# Design review of an antibody Fv against a Campylobacterota cytochrome c

The Fv covers a mostly helical surface of cytochrome c from Campylobacterota, where polar and charged side chains lie alongside aromatic and aliphatic ones. All structures here are modelled, and every binding outcome is a prediction drawn from them, not a measurement.

Target: MKKIICAIFFGTCLLSTSLYASTVKGKIFYAQYLKPVCGFNGEVMGKKHTVSEWKTFYDNNQLSLAIKALCPNAPLMTTEKDLTNLYHFLSSFASDSGNVPSCN

Starting Fv: VH: EVQLVQSGAEVKKPGSSVKVSCKASGGTFRKGDISWVRQAPGQGLEWMGVIVPILGATDYAQKFQGRVTITADESTSTAYMELSSLRSEDTAVYYCARQESGDDGSGVTYWGQGTLVTVSS VL: NFMLTQPHSVSESPGKTVTISCTRSSGSIDFRKVQWYQQRPGSAPTTVIYRDSERPSGVPDRFSGSIDSSSNSASLTISGLKTEDEADYYCQSYNPSKNQVVFGGGTKLTVL

Co-folded model of the target and the binder:
């Protein structure tokens, strides 16, 4: 069984590049606008919820509320694209994702 | 399968408050949300605010900030909306609406039957 | 802030097809999902479409939803119109910058 299509099919890696780019943009946005006021990196925030919980918050327009619950000083998100990028980033470090937060 | 049952109609005097209840059954109460939406006679739907129990958080429409309070009791699976300083223009049917949670069906909204609140002197 | 603009009323004959539009005034319709609600006279709203085009269980497949990015609009299409489809229809989306729900003004569908 292959969920590892990225290792075998370079085309699969290309199909994933827009999600990867969105995740990177979300990390950059977090580092620039959220980390200074929250005091912890975004991977730590991502670990606070499951993939399913992050998806529900995003789909139900609760992502900003979920972020402010973890970081009361978080600014209001100003564009829909920023929220999409943050969602992809935070969910990539969800508690059930297997990824480990960076200490830095 | 989500069902929402609201408290009965109320007649109120101007300046008083009203508290409407919304009991949910089906689904997982904590994981979904409960919004309150009102509809004045002959008018459209107007969103008032939301409570998200898993977050312990509320948010309100600017128009109602300071007059509306939304709470929830997980032990009874019941949400409440209290609107204070009532005016005749607050006469409306008040609905609770619950958005589903989880991977499938996220975003499906289930509605209570509505509670008529009449504000008259 | 943005508005969702719907026609005030539409009418069509039984058996025909009607399309109800929902145009977003600013920002892209594509960035947040659109829901559609049916409200029969004297009744609570019910969901007929969620996440742009998905039908809840029990909603007939003659109800469909679509998005047109070029016109920045969502559409509800009802084929094979029945007299029981006579109702008010509301589109709904989200204002993520204010964490708010936005409703369209509603469309009264008359089945003649």

Binder residues carry VH or VL and are numbered sequentially along each chain; unprefixed residues belong to the target. Each mutant is made from, and compared with, the best design so far, called the baseline.

1. VH L55V shortens a CDR-H2 leucine that rests against F57, L65 and A66. If it is introduced, binding is predicted to weaken. Valine reaches the same residues, so its shorter, branched side chain probably fills this hydrophobic patch less well. Hydrogen bonds gained elsewhere do not compensate.

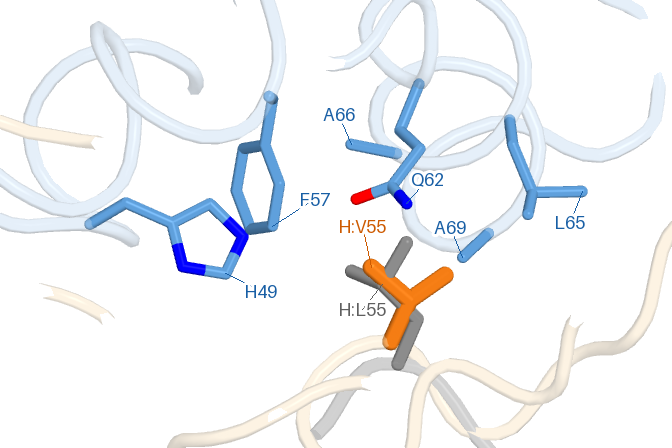
VH L55V, with the old side chain gray, the new one orange, and target residues including F57, L65 and A66 blue. Only one of the repeated predictions is pictured each time, with dashes for its possible hydrogen bonds; the text goes by what most predictions agree on, which may be fewer bonds.

2. VH D33L replaces a CDR-H1 aspartate that lies against Q62 and hydrogen-bonds to it. According to the prediction, this mutant binds worse than the baseline. Leucine contacts N60 instead, which apparently cannot make up for the lost polar pairing.

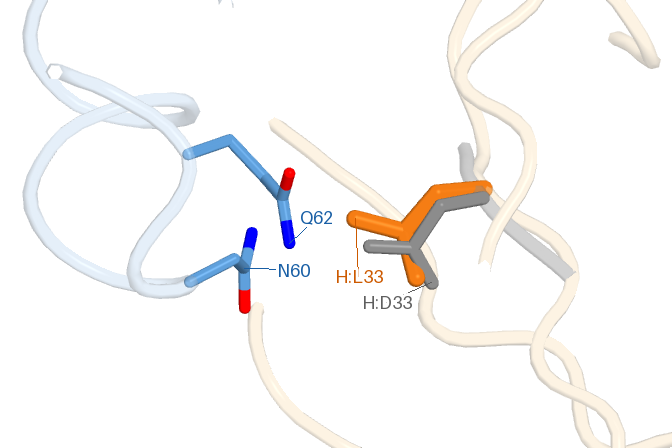
VH D33L beside N60 and Q62.

3. VL P96M changes a CDR-L3 proline in contact with E80 and L83. What it produces in the model is essentially unaltered binding. Methionine meets the same residues, and its extra length seems to add nothing.

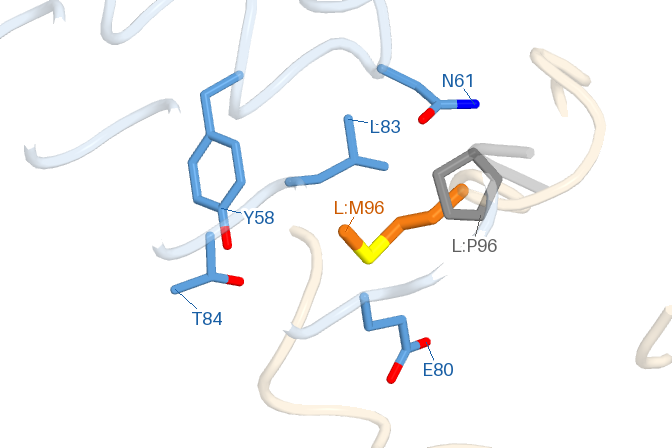
VL P96M near E80, L83 and T84.

4. VH S106V alters a CDR-H3 serine that only grazes K55, T56, D59 and N60. The substitution is predicted to be strongly unfavorable. The mutant cannot be placed reliably on the target, so no contacts explain the result; a branched side chain may crowd the loop.

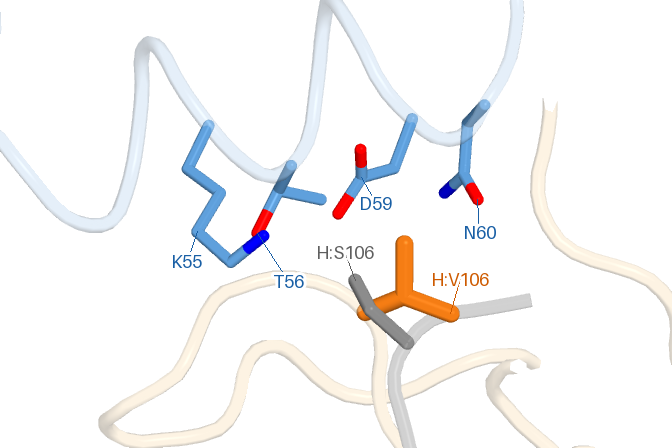
VH S106V with K55, T56, D59 and N60.

5. VL P96T puts threonine in place of the proline touching E80 and L83. With it introduced, predicted affinity rises, and this mutant becomes the baseline. Threonine packs against E80 and hydrogen-bonds to it, offering a hydroxyl that proline and methionine lack. CDR-H3 also gains hydrogen bonds to S52, T56 and N60, while VL R24 loses its E80 salt bridge and VL R51 no longer sits near the like charge of K55. The benefit may therefore reflect a broader resettling of the interface.

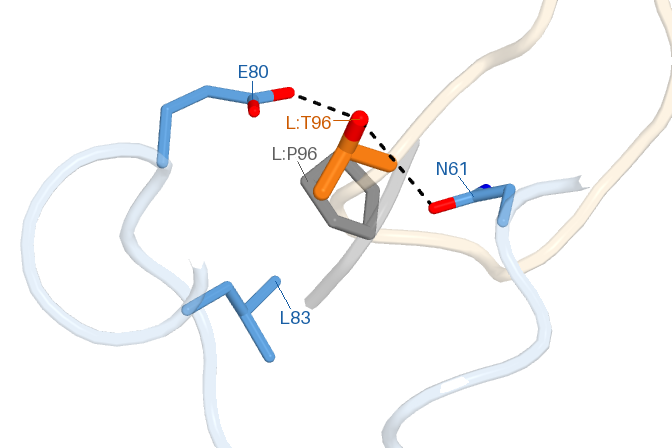
VL P96T with N61, E80 and L83.

6. VH S101W enlarges a CDR-H3 serine that touches and hydrogen-bonds to T56. One would expect this mutant to bind more tightly than the baseline, and it is carried forward. Tryptophan gives up the hydrogen bond but lies across T56 and F57, probably burying more of the helix. VH L55 now reaches A69, and VH D103 and VH G105 gain backbone hydrogen bonds with S52.

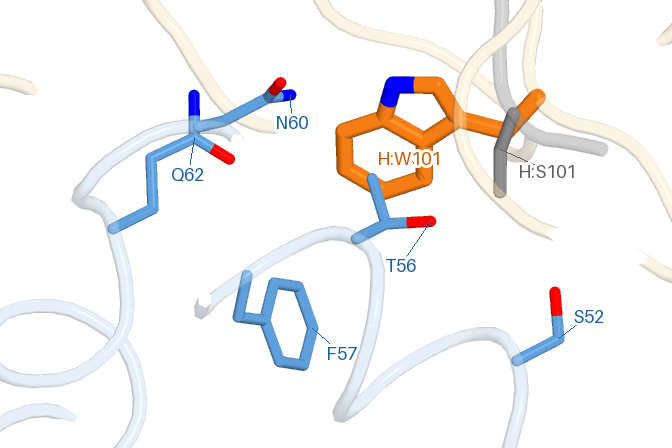
VH S101W near T56, F57 and N60.

7. VL F31S removes a CDR-L1 ring that, in the baseline, only brushes Y58. If it is introduced, modelled binding weakens. Serine makes marginal contact with E80. Such faint contacts explain little, though the ring may help shape the loop.

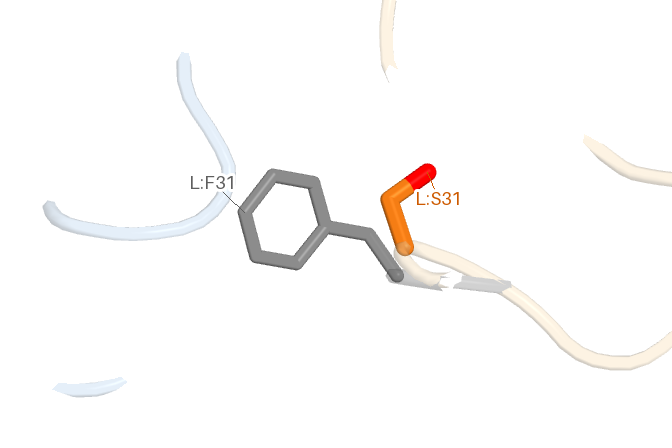
VL F31S, with the old binder laid onto the new pose and no target residue close enough to draw.

8. VH D33G deletes the side chain that hydrogen-bonds to Q62. The prediction has this mutant binding far worse than the baseline. Glycine scarcely reaches Q62, and VH G102 and VH D103 lose their backbone bonds with S52. Taken with the leucine result, this suggests that the Q62 bond matters; glycine may also loosen the loop.

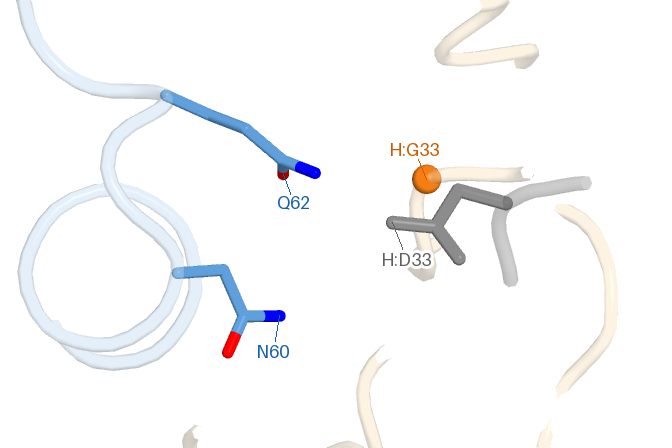
VH D33G beside N60 and Q62.

9. VH W101H puts a smaller ring where tryptophan covers T56 and F57. What it produces is weaker predicted binding. Histidine keeps T56 but loses F57. Serine also lacked that contact, so a ring broad enough to span both residues is probably what counts.

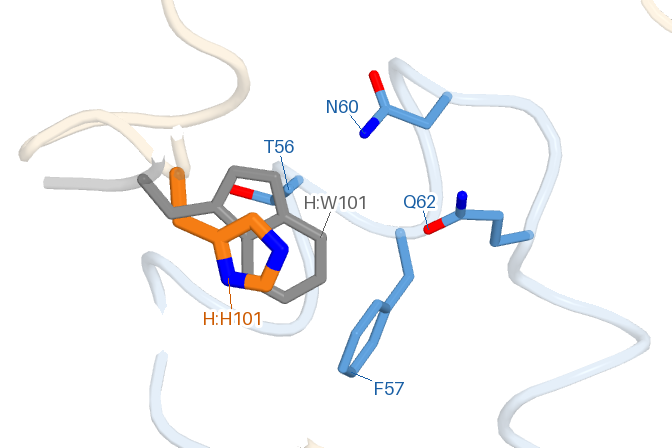
VH W101H with T56, F57, N60 and Q62.

10. VH D103L replaces a CDR-H3 aspartate joined to S52 by a backbone hydrogen bond. The substitution is computed to be about neutral. Leucine keeps that bond, which suggests that the side chain matters little here.

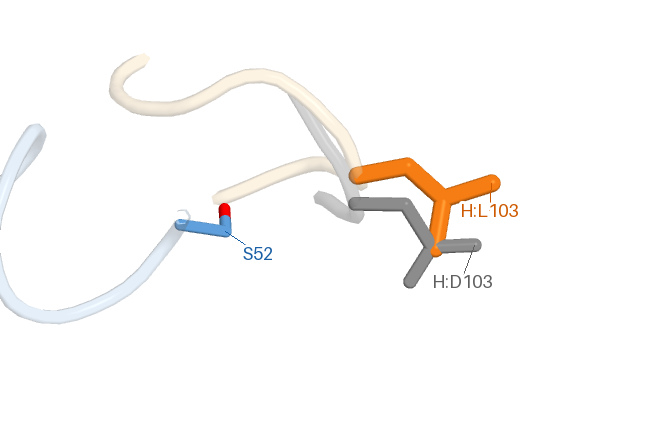
VH D103L next to S52.

11. VL R32I exchanges a CDR-L1 arginine that hydrogen-bonds to N61 and forms a salt bridge with E80. With it introduced, predicted affinity falls sharply. Isoleucine can make neither interaction and only skims N61, and VL N95 loses its backbone bond with that residue too. A salt bridge from VL R24 to E80 returns but appears to be no substitute.

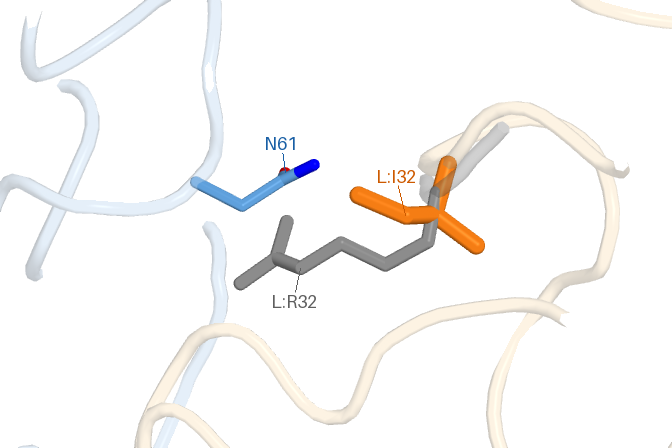
VL R32I near N61, with the old binder laid onto the new pose.

12. VH D104Y changes a CDR-H3 aspartate at the fringe of S52 and K55. One would expect this mutant to bind about as tightly as the baseline. Tyrosine stays just as peripheral, so its ring probably finds little surface to bury.

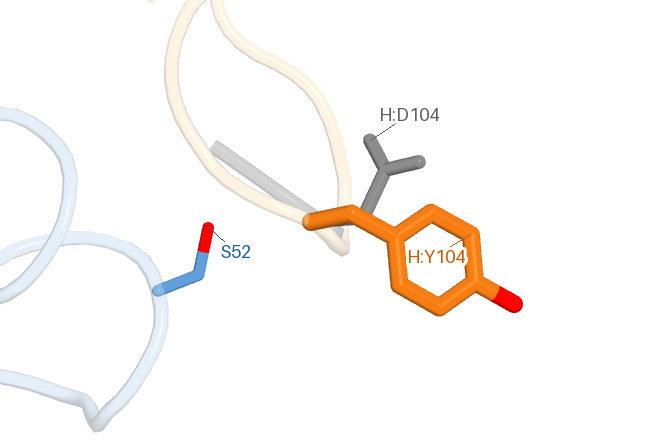
VH D104Y next to S52.

13. VH I54H replaces a CDR-H2 isoleucine that leans on F57. If it is introduced, binding is predicted to weaken greatly. No dependable bound structure emerges, so the cause is uncertain, but a flat, polar ring plausibly fits this hydrophobic contact poorly.

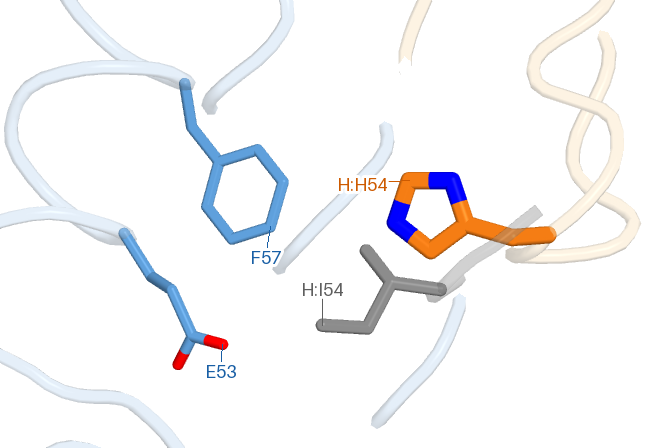
VH I54H with E53 and F57.

14. VL Y94G strips out a CDR-L3 tyrosine that packs against N60 and hydrogen-bonds to it. According to the prediction, the mutant binds worse than the baseline. Glycine has only a glancing contact with N61, and VL R32 loses its E80 salt bridge. The missing hold on N60 is the likeliest cause.

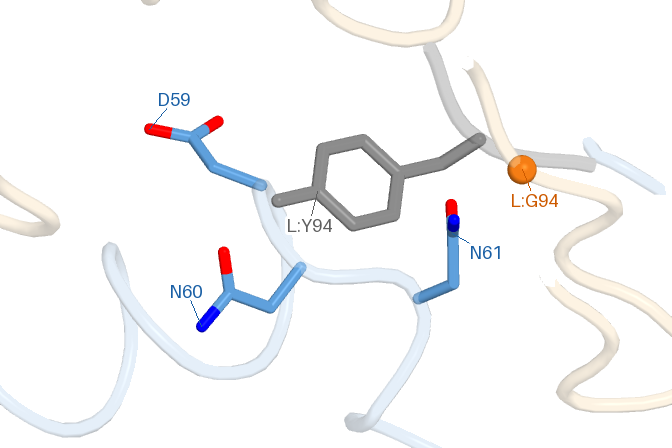
VL Y94G with D59, N60 and N61.

15. VL R32A truncates the arginine that engages N61 and E80. What it produces in the model is much weaker binding. Alanine makes no consistent contact with the target, and VL R24 again pairs with E80. Since small and bulky nonpolar replacements fare alike, arginine's long polar reach seems to be what is missed.

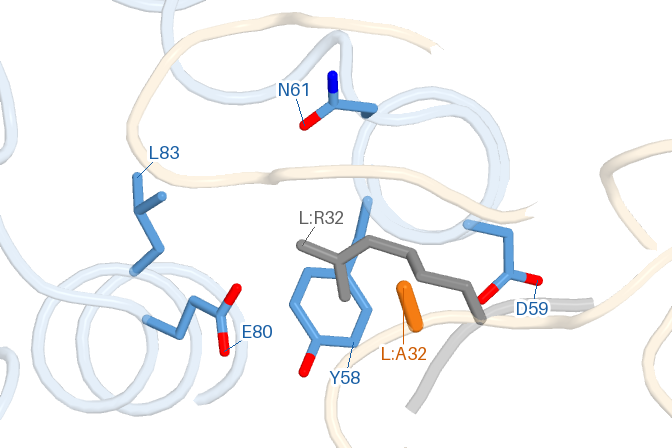
VL R32A near Y58, N61 and E80.

16. VH G105D adds a side chain to a CDR-H3 glycine that has a backbone hydrogen bond with S52. The substitution is predicted to be unfavorable. Aspartate sits loosely by S52, K55 and T56, and both this position and VH G102 lose their S52 bonds. VL R51 gains a salt bridge to D59, but VL R32 loses its N61 bond. Glycine probably permits a close fit that aspartate disturbs.

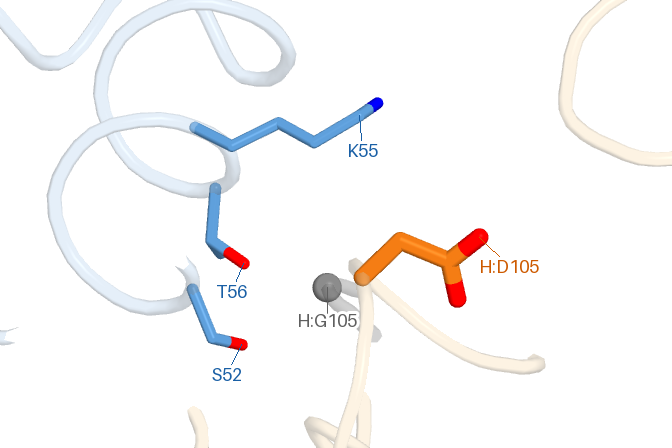
VH G105D with S52, K55 and T56.

17. VL Q100N shortens a CDR-L3 glutamine that lightly touches N61. With it introduced, computed affinity rises, and the mutant becomes the baseline. Asparagine touches N61 just as lightly, and VL R32 loses its E80 salt bridge, so the contacts do not explain the gain.

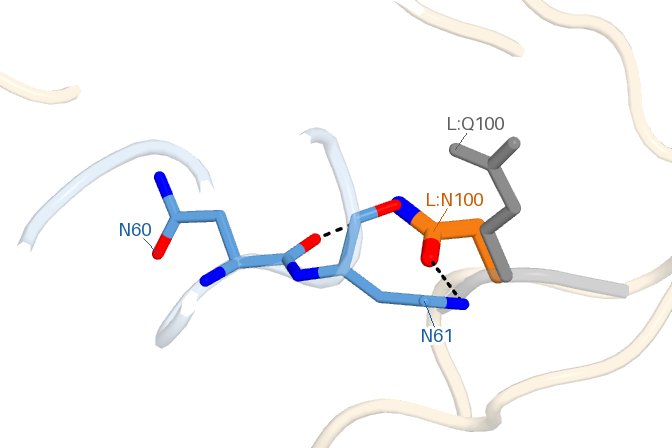
VL Q100N beside N60 and N61.

The best design of the series combines VH S101W with VL P96T/Q100N. It is predicted to bind far better than the starting Fv, and its interface is modelled with confidence.

Final Fv: VH: EVQLVQSGAEVKKPGSSVKVSCKASGGTFRKGDISWVRQAPGQGLEWMGVIVPILGATDYAQKFQGRVTITADESTSTAYMELSSLRSEDTAVYYCARQEWGDDGSGVTYWGQGTLVTVSS VL: NFMLTQPHSVSESPGKTVTISCTRSSGSIDFRKVQWYQQRPGSAPTTVIYRDSERPSGVPDRFSGSIDSSSNSASLTISGLKTEDEADYYCQSYNTSKNNVVFGGGTKLTVL

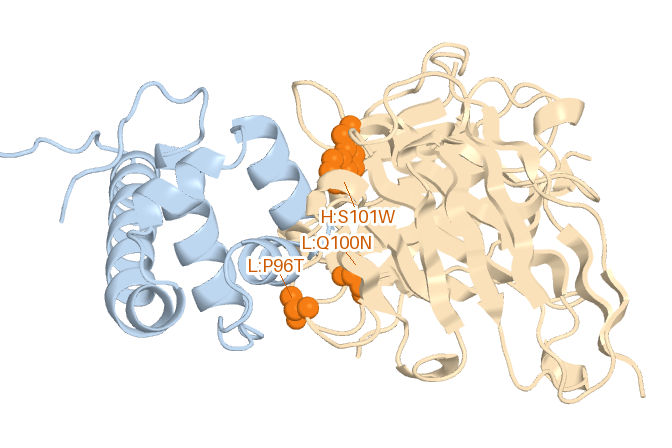
The whole final complex, with the target pale blue, the binder pale orange, and side chains that differ from the start as orange spheres.

On this target, the predictions favor hydrophobic cover for F57, L65, A66 and A69: isoleucine at VH 54, leucine at VH 55, and a large aromatic at VH 101 spanning T56 and F57. Histidine at VH 54 or VH 101 and valine at VH 55 are disfavored.

Along the neighboring amides, they favor hydrogen-bonding partners: VL Y94 for N60, VL R32 for N61 and VH D33 for Q62. Every replacement tried at these positions lowers predicted binding. The best design keeps the arginine's bond to N61 without its E80 salt bridge, so the former may matter more. Threonine is preferred at VL 96 against E80, although its hydrogen bond does not persist in the final model. Asparagine at VL 100 and phenylalanine at VL 31 are preferred for less clear reasons, the latter ending up against Y58 and E80.

Where CDR-H3 runs past S52 and T56 through backbone hydrogen bonds, the predictions favor keeping VH G105 and VH S106 small, and argue against aspartate at the first or valine at the second. VH 103 and VH 104 each tolerate the one replacement tried, with no predicted gain.